# An Antibody Fv Against the HTH merR-type Domain-Containing Protein from Chloroflexota

The target is the HTH merR-type domain-containing protein from Chloroflexota, and the chain shown may be one domain of it.

Target sequence: MATKKDDPLYVISVAARMIGVHPQTLRYYERAGLIEPARSEGNHRYYSERNLERLRLIKMMMDDMGMNLAGVEVVLKLTEKVRAQEYQIKQLILENRRLISEQEMPALKGGDLSKR

Starting antibody Fv, heavy and light chains: VH: EVQLQQSGAEIVRSGASVKLSCAASGFTFTAKSMHWVKQRPEQGLEWIGWINLKTGSTAYAPKFQGKATMTADTSSNTAYLQLSRLTSEDTAVYFCNGEHVGYNDIARNYWGQGTTLTVSS VL: DVLMTQTPLSLPVSLGDQASISCRSSQSLVLYKDLYVLEWYLQKPGQSPKLLIYKASNRASGVPDRFSGSGSGTDFTLKISRVEAEDLGVYYCFQGYDDPLTFGGGTKLEIK

In silico complex, binder last:
Amino acid sequence: MATKKDDPLYVISVAARMIGVHPQTLRYYERAGLIEPARSEGNHRYYSERNLERLRLIKMMMDDMGMNLAGVEVVLKLTEKVRAQEYQIKQLILENRRLISEQEMPALKGGDLSKR
Amino acid sequence: EVQLQQSGAEIVRSGASVKLSCAASGFTFTAKSMHWVKQRPEQGLEWIGWINLKTGSTAYAPKFQGKATMTADTSSNTAYLQLSRLTSEDTAVYFCNGEHVGYNDIARNYWGQGTTLTVSS
Amino acid sequence: DVLMTQTPLSLPVSLGDQASISCRSSQSLVLYKDLYVLEWYLQKPGQSPKLLIYKASNRASGVPDRFSGSGSGTDFTLKISRVEAEDLGVYYCFQGYDDPLTFGGGTKLEIK
């Protein structure tokens, strides 16, 4: 299920005001591939809460850490890779637990009244 | 070396449509966006729009809304420009231009060789 | 729309001369701090444009050091310290900040 954070809620003028940047800056970030807002049938941009979280992170890295846009892109790519690897590790842990449980479950088949 | 190879010259009748292509070749193409630029005979450069090659996001100059449609095929690193309802005003050279905002914040700006479109009546 | 005004339209020079081309935008091209989304291109007859300068003052790879860009806000200049025959052609400035993105009208650099 897609999270509610992905719901396209805000037009560009509102999103820009919420972040504290000019709307053209948001268009530039989209062109550079730093954010991916949704588009309506009329090709209007709509920003989700997840988009805003990403924009706040971009702004923090530039304003507070003095990072340029190339540095921001590297951090965002590395963060995405770490999250993907953490997800993969979690899936492998769950699969390992399933395999261990299958080795034990044959002994519990057919008669285990503790199933309730 | 990264190169942008555009499709060949086209002669097309007024009222028809045409689809121009721009394919990356050589090293892995790293551009984030592809721009399309129009140049009529003996005139300056006119920006049509950009398309993000990864996401398919687009933006168009108002003059080209409804005239131009940009698409991309990410599996082949190819961008397309479709022009509809052609008139003599569409007779021009069309360039693709790759814009990269990369690791070291240096734009690597690559241009295709241009495609000449001639619209006949 | 951001209007990009280039002057002069034509710039006749002798080889070895210094050349200076002006580009003025109708609004500031600042994206962030001192980052200006302003580029300079050279187009020779029958060829595609080539990037000379990006971010107002950075030379693109392979561009000779006789080319320099300067300026801030709305006023930008391209200078060529010693014009060579290979520098002849049409120069365009370009703003990449505000949609629709726009080129200047061009400046033809030609021999007197």

Structures and binding outcomes alike are computed estimates of interface quality, with no experiment behind them. Prefixes H: and L: mark the antibody's heavy and light chains, residues without a prefix belong to the target, and numbering runs sequentially along each chain.

## The light-chain loops at Gln24, Tyr28 and Met62

The first mutant, L:V37W/L:Y97W, places a tryptophan in each of two light-chain loops, CDR-L1 and CDR-L3. Its predicted effect is strongly negative, so the starting design remains the parent sequence. In the parent, L:Val37 rests against Tyr28 and L:Tyr97 against Gln24, both on a target helix. The mutant has no reliably modelled position on the target, so its new contacts cannot be read. Tryptophan is larger than either residue it replaces, and crowding is a plausible cause. Because the two replacements come together, the loss cannot be assigned to one of them.

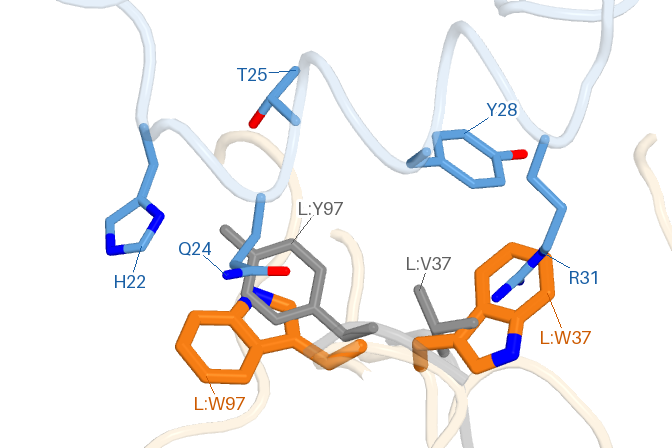
Close-up of L:V37W/L:Y97W with the old side chains in gray, the new ones in orange and the target's His22, Gln24, Thr25, Tyr28 and Arg31 in blue. Dashes in these pictures mark polar contacts in a single prediction; the discussion ignores those that don't recur across predictions.

The next mutant carries L:Y32L, a single replacement in CDR-L1. The predicted effect is neutral, and the parent sequence stands. L:Tyr32 makes side-chain hydrogen bonds to the backbone of Met62 and to Asp63, and it also packs against Met62. Leucine cannot form those hydrogen bonds but keeps the contact with Met62. Elsewhere, H:Ile106 gains a contact with Leu69. The likely reading is that the tyrosine's polar contacts add little to predicted binding here, since a purely nonpolar side chain does about as well.

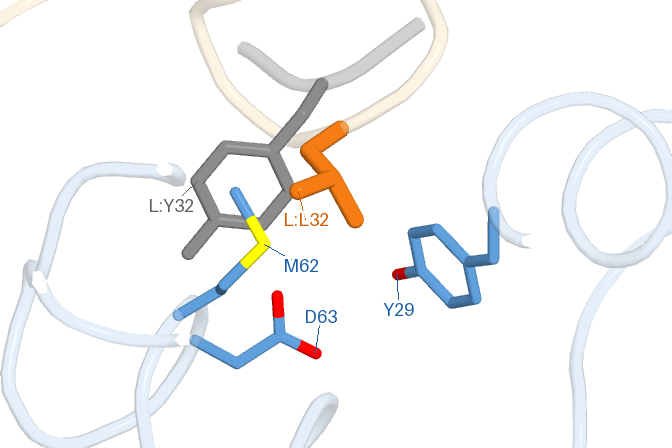
Close-up of L:Y32L with the target's Tyr29, Met62 and Asp63.

## The heavy-chain loops at Arg31 and Ala70

H:S33R changes a small residue in CDR-H1 to a long, positively charged one. This mutant is a far poorer predicted binder and is not carried forward. In the parent, the side chain of H:Ser33 hydrogen-bonds to the backbone of Arg31. With arginine in its place, the model no longer settles on a dependable binding position, so no replacement contact can be described. Arginine is much bulkier than serine and carries the same charge as the nearby Arg31; either property could make it a poor fit.

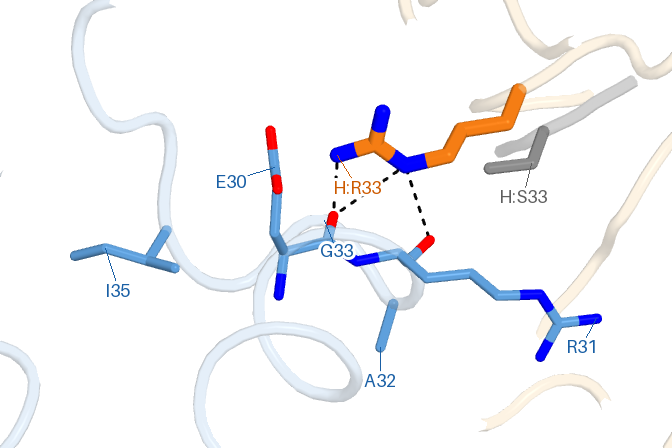
Close-up of H:S33R with the target's Glu30, Arg31, Ala32, Gly33 and Ile35.

In CDR-H3, H:D105Y swaps a small acidic residue for a large aromatic one. The predicted effect is negative, plainly though not extremely so, and the parent sequence is unchanged. H:Asp105 has no lasting contact with the target, so the result cannot be traced to a lost interaction. The mutant's own placement is too uncertain to show what H:Tyr105 would touch. The added bulk may disturb the fit of this loop, but the contacts do not establish that.

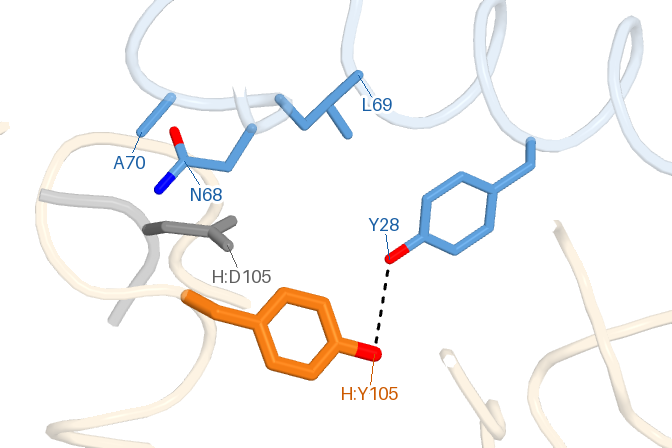
Close-up of H:D105Y with the target's Tyr28, Asn68, Leu69 and Ala70.

H:N104W/L:L35Y joins a replacement in CDR-H3 to one in CDR-L1. Predicted binding is about the same as the parent's, and neither replacement is kept. H:Asn104 makes only a glancing contact with Ala70, and H:Trp104 finds no stable partner at all, despite its size. On the light chain, L:Leu35 has no steady target contact, whereas L:Tyr35 gains a hydrogen bond to Tyr28. At the same time, L:Tyr32 loses its hydrogen bond to the backbone of Met62. The gain and the loss may offset each other, though the pairing leaves their separate effects unknown.

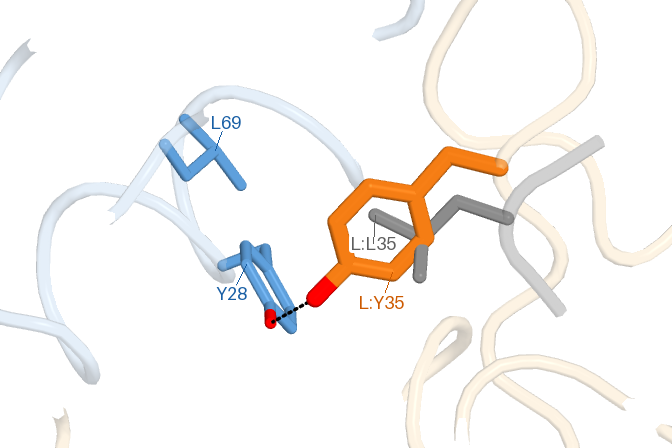
Close-up of L:L35Y, one of this mutant's two replacements, with the target's Tyr28 and Leu69.

The mutant H:V101H/H:D105G alters two positions in CDR-H3. Its predicted effect is neutral, and the parent sequence stays in place. H:Val101 packs against Ala32; H:His101 gives that up and only grazes Glu73. H:Gly105 makes a slight contact with Ala70, where H:Asp105 has no steady partner. The valine's nonpolar contact therefore does not appear essential in this combination. The result also shows that H:Asp105 can be replaced without a predicted penalty when the new residue is small, at least alongside H:V101H.

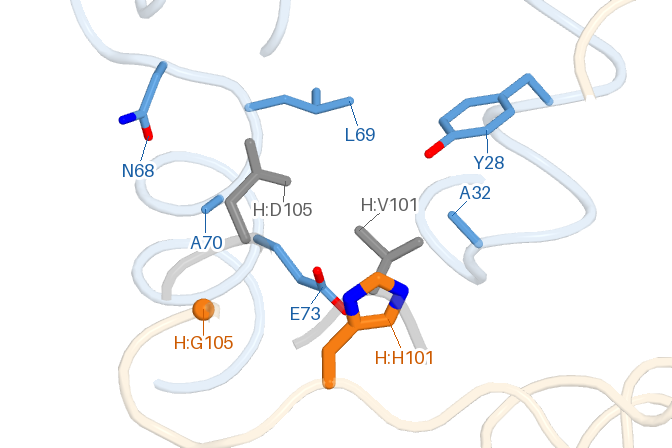
Close-up of H:V101H/H:D105G with the target's Tyr28, Ala32, Asn68, Leu69, Ala70 and Glu73.

## The light-chain tip at Gln24 and Arg27

L:D98H replaces an acidic residue in CDR-L3 with histidine. It is a better predicted binder, and L:His98 is carried forward into the new parent sequence. Before the change, L:Asp98 hydrogen-bonds to Gln24, packs against it and forms a salt bridge with Arg27. L:His98 keeps only the packing on Gln24, while neighboring L:Tyr97 gains a contact with Thr25. By a simple count of polar interactions this should be a loss, so the listed contacts do not fully explain the improvement. The added contact from L:Tyr97 may contribute.

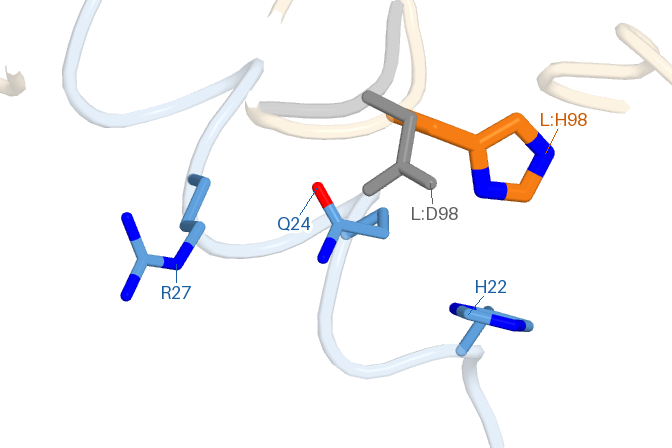
Close-up of L:D98H with the target's His22, Gln24 and Arg27.

## The second and third heavy-chain loops at the arginine-rich face

H:W50D/H:N104F combines a replacement in CDR-H2 with one in CDR-H3, now on the parent containing L:His98. The predicted effect is neutral, and the parent is retained. H:Trp50 packs against Glu30 and Arg31. H:Asp50 instead forms a salt bridge with Arg27 while still packing on Arg31. H:Phe104 packs against Val74, where H:Asn104 only grazes Ala70. Farther away, H:Lys54 gains a salt bridge with Glu36, but L:His98 loses its contact with Gln24. An acidic side chain is a sensible partner for Arg27, and this new attraction may make up for the lost tryptophan packing. H:Phe104 could also be helping, so the mutant does not show that aspartate alone is enough.

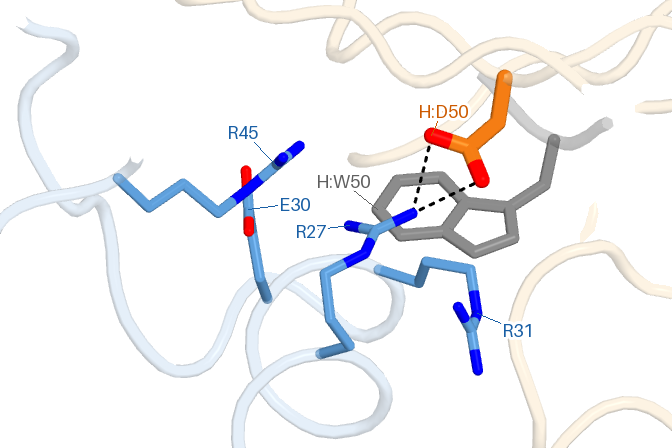
Close-up of H:W50D, one of this mutant's two replacements, with the target's Arg27, Glu30, Arg31 and Arg45.

In H:S57Y/H:G102K, a CDR-H2 serine becomes tyrosine and a CDR-H3 glycine becomes lysine. Predicted binding is essentially unchanged, so neither replacement is adopted. H:Ser57 both hydrogen-bonds to Glu30 and packs against it; H:Tyr57 leaves that site and packs on Arg39 instead. H:Gly102 lightly meets Ala70 and Glu73, and H:Lys102 has only a slight contact with Glu73, despite their opposite charges. The backbone of H:Thr58 also gains a hydrogen bond to Asn43. New contacts probably balance the lost ones, but the individual contributions cannot be separated.

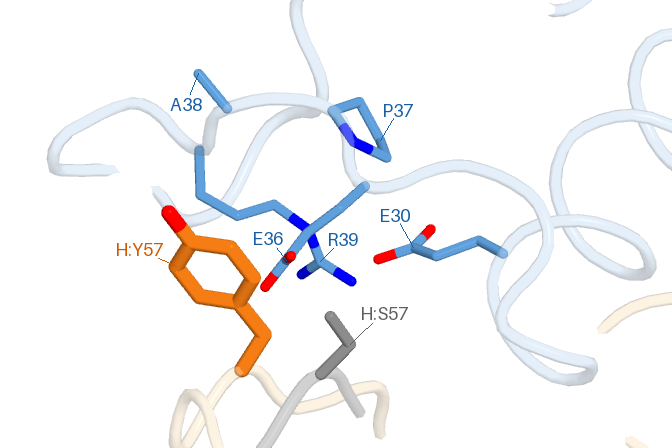
Close-up of H:S57Y, one of this mutant's two replacements, with the target's Glu30, Glu36, Pro37, Ala38 and Arg39.

## The light-chain aromatics at Thr25 and Met62

L:Y32S/L:Y97F trims one light-chain tyrosine to serine and removes the hydroxyl from another. The predicted effect is again neutral, and both tyrosines remain in the parent sequence. L:Tyr32 packs against Met62 in this parent, while L:Ser32 has only slight contact with Met62 and Asp63. L:Tyr97 packs on Gln24 and Thr25 and also hydrogen-bonds to Thr25; L:Phe97 keeps the packing but not the hydrogen bond. The retained aromatic ring may help preserve predicted binding in this pair. Neither the larger side chain at L:32 nor the hydrogen bond at L:97 appears indispensable.

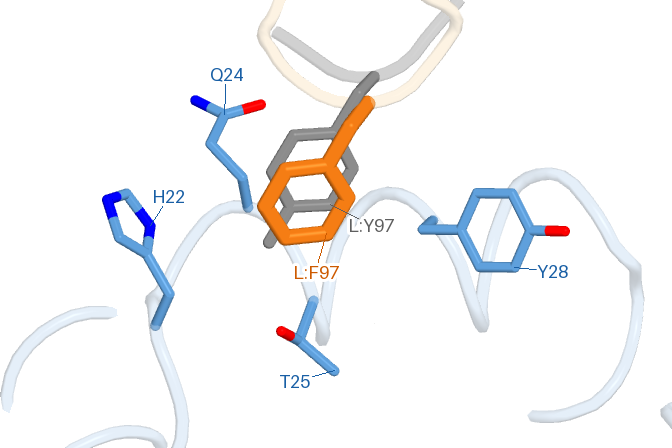
Close-up of L:Y97F, one of this mutant's two replacements, with the target's His22, Gln24, Thr25 and Tyr28.

## The second heavy-chain loop at Glu30 and Arg31

H:W50Q exchanges the CDR-H2 tryptophan for glutamine, with no other change. This is a much poorer predicted binder, and the parent sequence keeps H:Trp50. The tryptophan's packing against Glu30 and Arg31 is at stake, and the mutant has no trustworthy modelled position from which to read a substitute. Glutamine is polar but uncharged, so it offers neither a broad aromatic surface nor the charge that lets aspartate pair with Arg27. That difference plausibly explains why this replacement fares worse than the pair containing H:W50D.

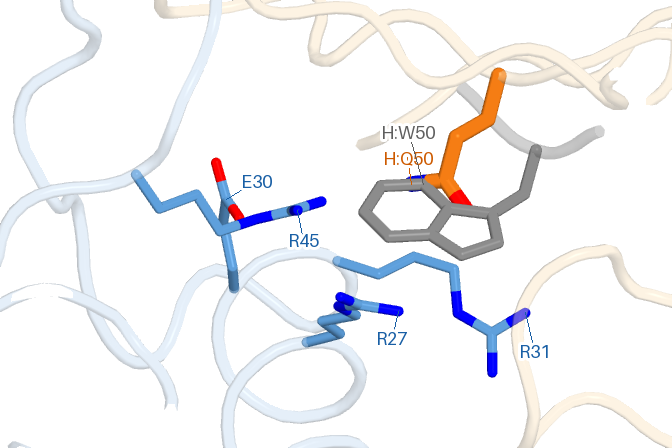
Close-up of H:W50Q with the target's Arg27, Glu30, Arg31 and Arg45.

## The light-chain loops at Tyr28, Arg27 and Arg45

L:V37L/L:D99E makes two conservative replacements, one in CDR-L1 and one in CDR-L3. The predicted effect is positive, and both L:Leu37 and L:Glu99 enter the parent sequence alongside L:His98. L:Leu37 keeps the valine's packing against Tyr28. L:Glu99 retains a backbone hydrogen bond to Gln24 and packing on Arg27, but its salt bridge moves from Arg27 to Arg45. Glutamate has the same charge as aspartate with a longer side chain, which may help it engage Arg45. The improvement belongs to the pair, since neither replacement is tested alone.

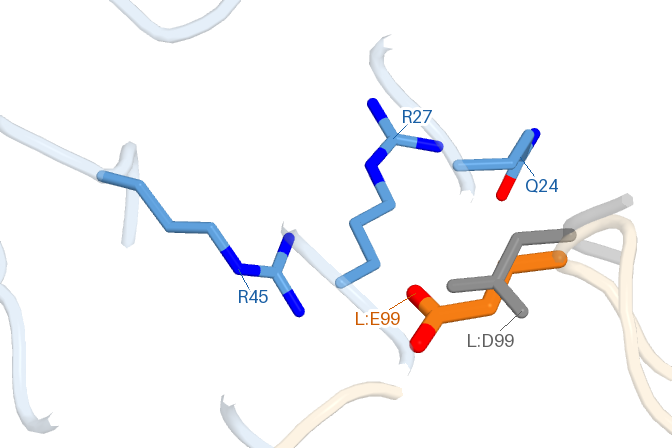
Close-up of L:D99E, one of this mutant's two replacements, with the target's Gln24, Arg27 and Arg45.

## The third heavy-chain loop at Val74

H:Y103F removes a hydroxyl group from an aromatic residue in CDR-H3. Its predicted effect is neutral, and the parent sequence keeps tyrosine. Both H:Tyr103 and H:Phe103 pack against Val74, a nonpolar residue on a target helix. The shared aromatic ring probably supplies what matters here, with little predicted benefit from the hydroxyl.

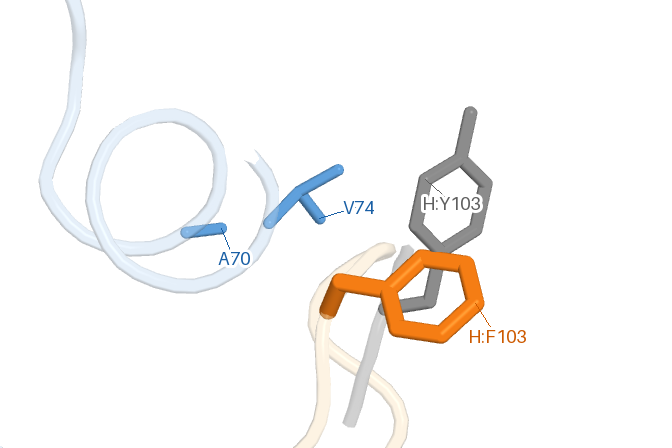
Close-up of H:Y103F with the target's Ala70 and Val74.

H:R108K, also in CDR-H3, exchanges one positively charged residue for another. Predicted binding is about equal to the parent's, and the replacement is not carried forward. Neither H:Arg108 nor H:Lys108 has a steady contact with the target. With charge preserved and no direct interaction to disrupt, a neutral outcome is unsurprising.

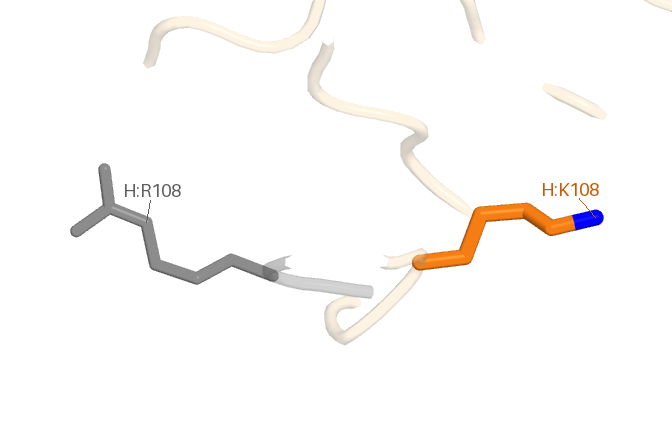
Close-up of H:R108K, with the old binder laid onto the new pose and no target residue close enough to be drawn.

## The first heavy-chain loop at Arg31 and Ala32

H:K32L/H:S33D changes two adjacent residues in CDR-H1. The predicted effect is strongly negative, and the parent sequence is retained. H:Lys32 packs on Ala32, although its positive charge lies near that of Lys77. H:Ser33 again uses its side chain to hydrogen-bond to the backbone of Arg31. The mutant lacks a dependable modelled position, so the fate of these contacts is unknown. An acidic residue near Arg31 might seem attractive, yet it does not rescue this pair. Taken with H:S33R, the result suggests that this spot suits a small, uncharged side chain, but H:K32L may account for some or all of the loss here.

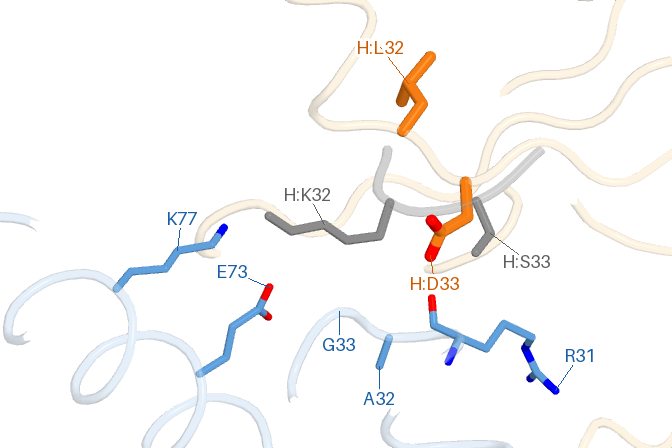
Close-up of H:K32L/H:S33D, laid onto the earlier design's pose, with the target's Arg31, Ala32, Gly33, Glu73 and Lys77.

## The complete interface

The best design overall is the parent sequence with L:V37L, L:D98H and L:D99E. It is a far better predicted binder than the starting design, though confidence in its modelled interface is only moderate.

Final antibody Fv, heavy and light chains: VH: EVQLQQSGAEIVRSGASVKLSCAASGFTFTAKSMHWVKQRPEQGLEWIGWINLKTGSTAYAPKFQGKATMTADTSSNTAYLQLSRLTSEDTAVYFCNGEHVGYNDIARNYWGQGTTLTVSS VL: DVLMTQTPLSLPVSLGDQASISCRSSQSLVLYKDLYLLEWYLQKPGQSPKLLIYKASNRASGVPDRFSGSGSGTDFTLKISRVEAEDLGVYYCFQGYHEPLTFGGGTKLEIK

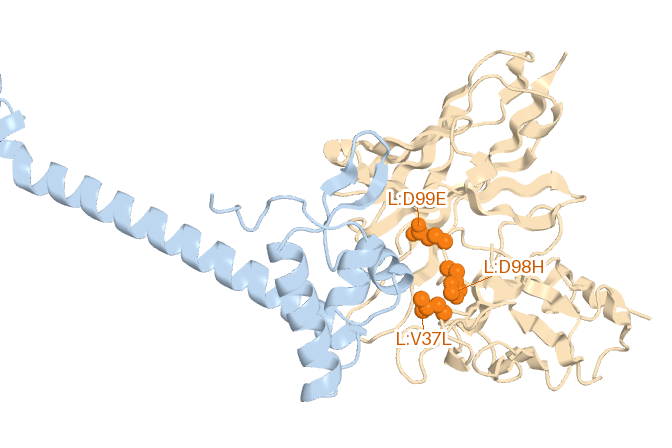
The whole final complex, with the target in pale blue, the binder in pale orange and the side chains that differ from the start as orange spheres.

## What this target favors in a binder

The predictions favor a light chain that packs closely around Gln24, Thr25 and Tyr28. At L:37, a medium-sized nonpolar residue keeps contact with Tyr28; at L:97, an aromatic residue covers Gln24 and Thr25. Tryptophan at both positions together is best avoided. Histidine is favored over aspartate at L:98, while an acidic residue at L:99 can pair with the target's arginines. Glutamate there is part of an improved pair, so its separate value remains uncertain.

On the heavy chain, the predictions favor serine at H:33, where it reaches the backbone of Arg31, and give reason to avoid arginine. Aspartate is also doubtful, though it was tried only with H:K32L. H:50 favors tryptophan against Glu30 and Arg31; aspartate may serve through Arg27, but glutamine is disfavored. An aromatic residue at H:103 suits Val74, with or without a hydroxyl. At H:105, tyrosine is disfavored, whereas glycine is tolerated in combination.

L:32 appears more forgiving, accepting leucine alone and serine in a pair. The broader lesson is to match both size and charge to the local surface: opposite charges can help near the arginines, but adding bulk or exchanging one polar group for another does not reliably improve predicted binding.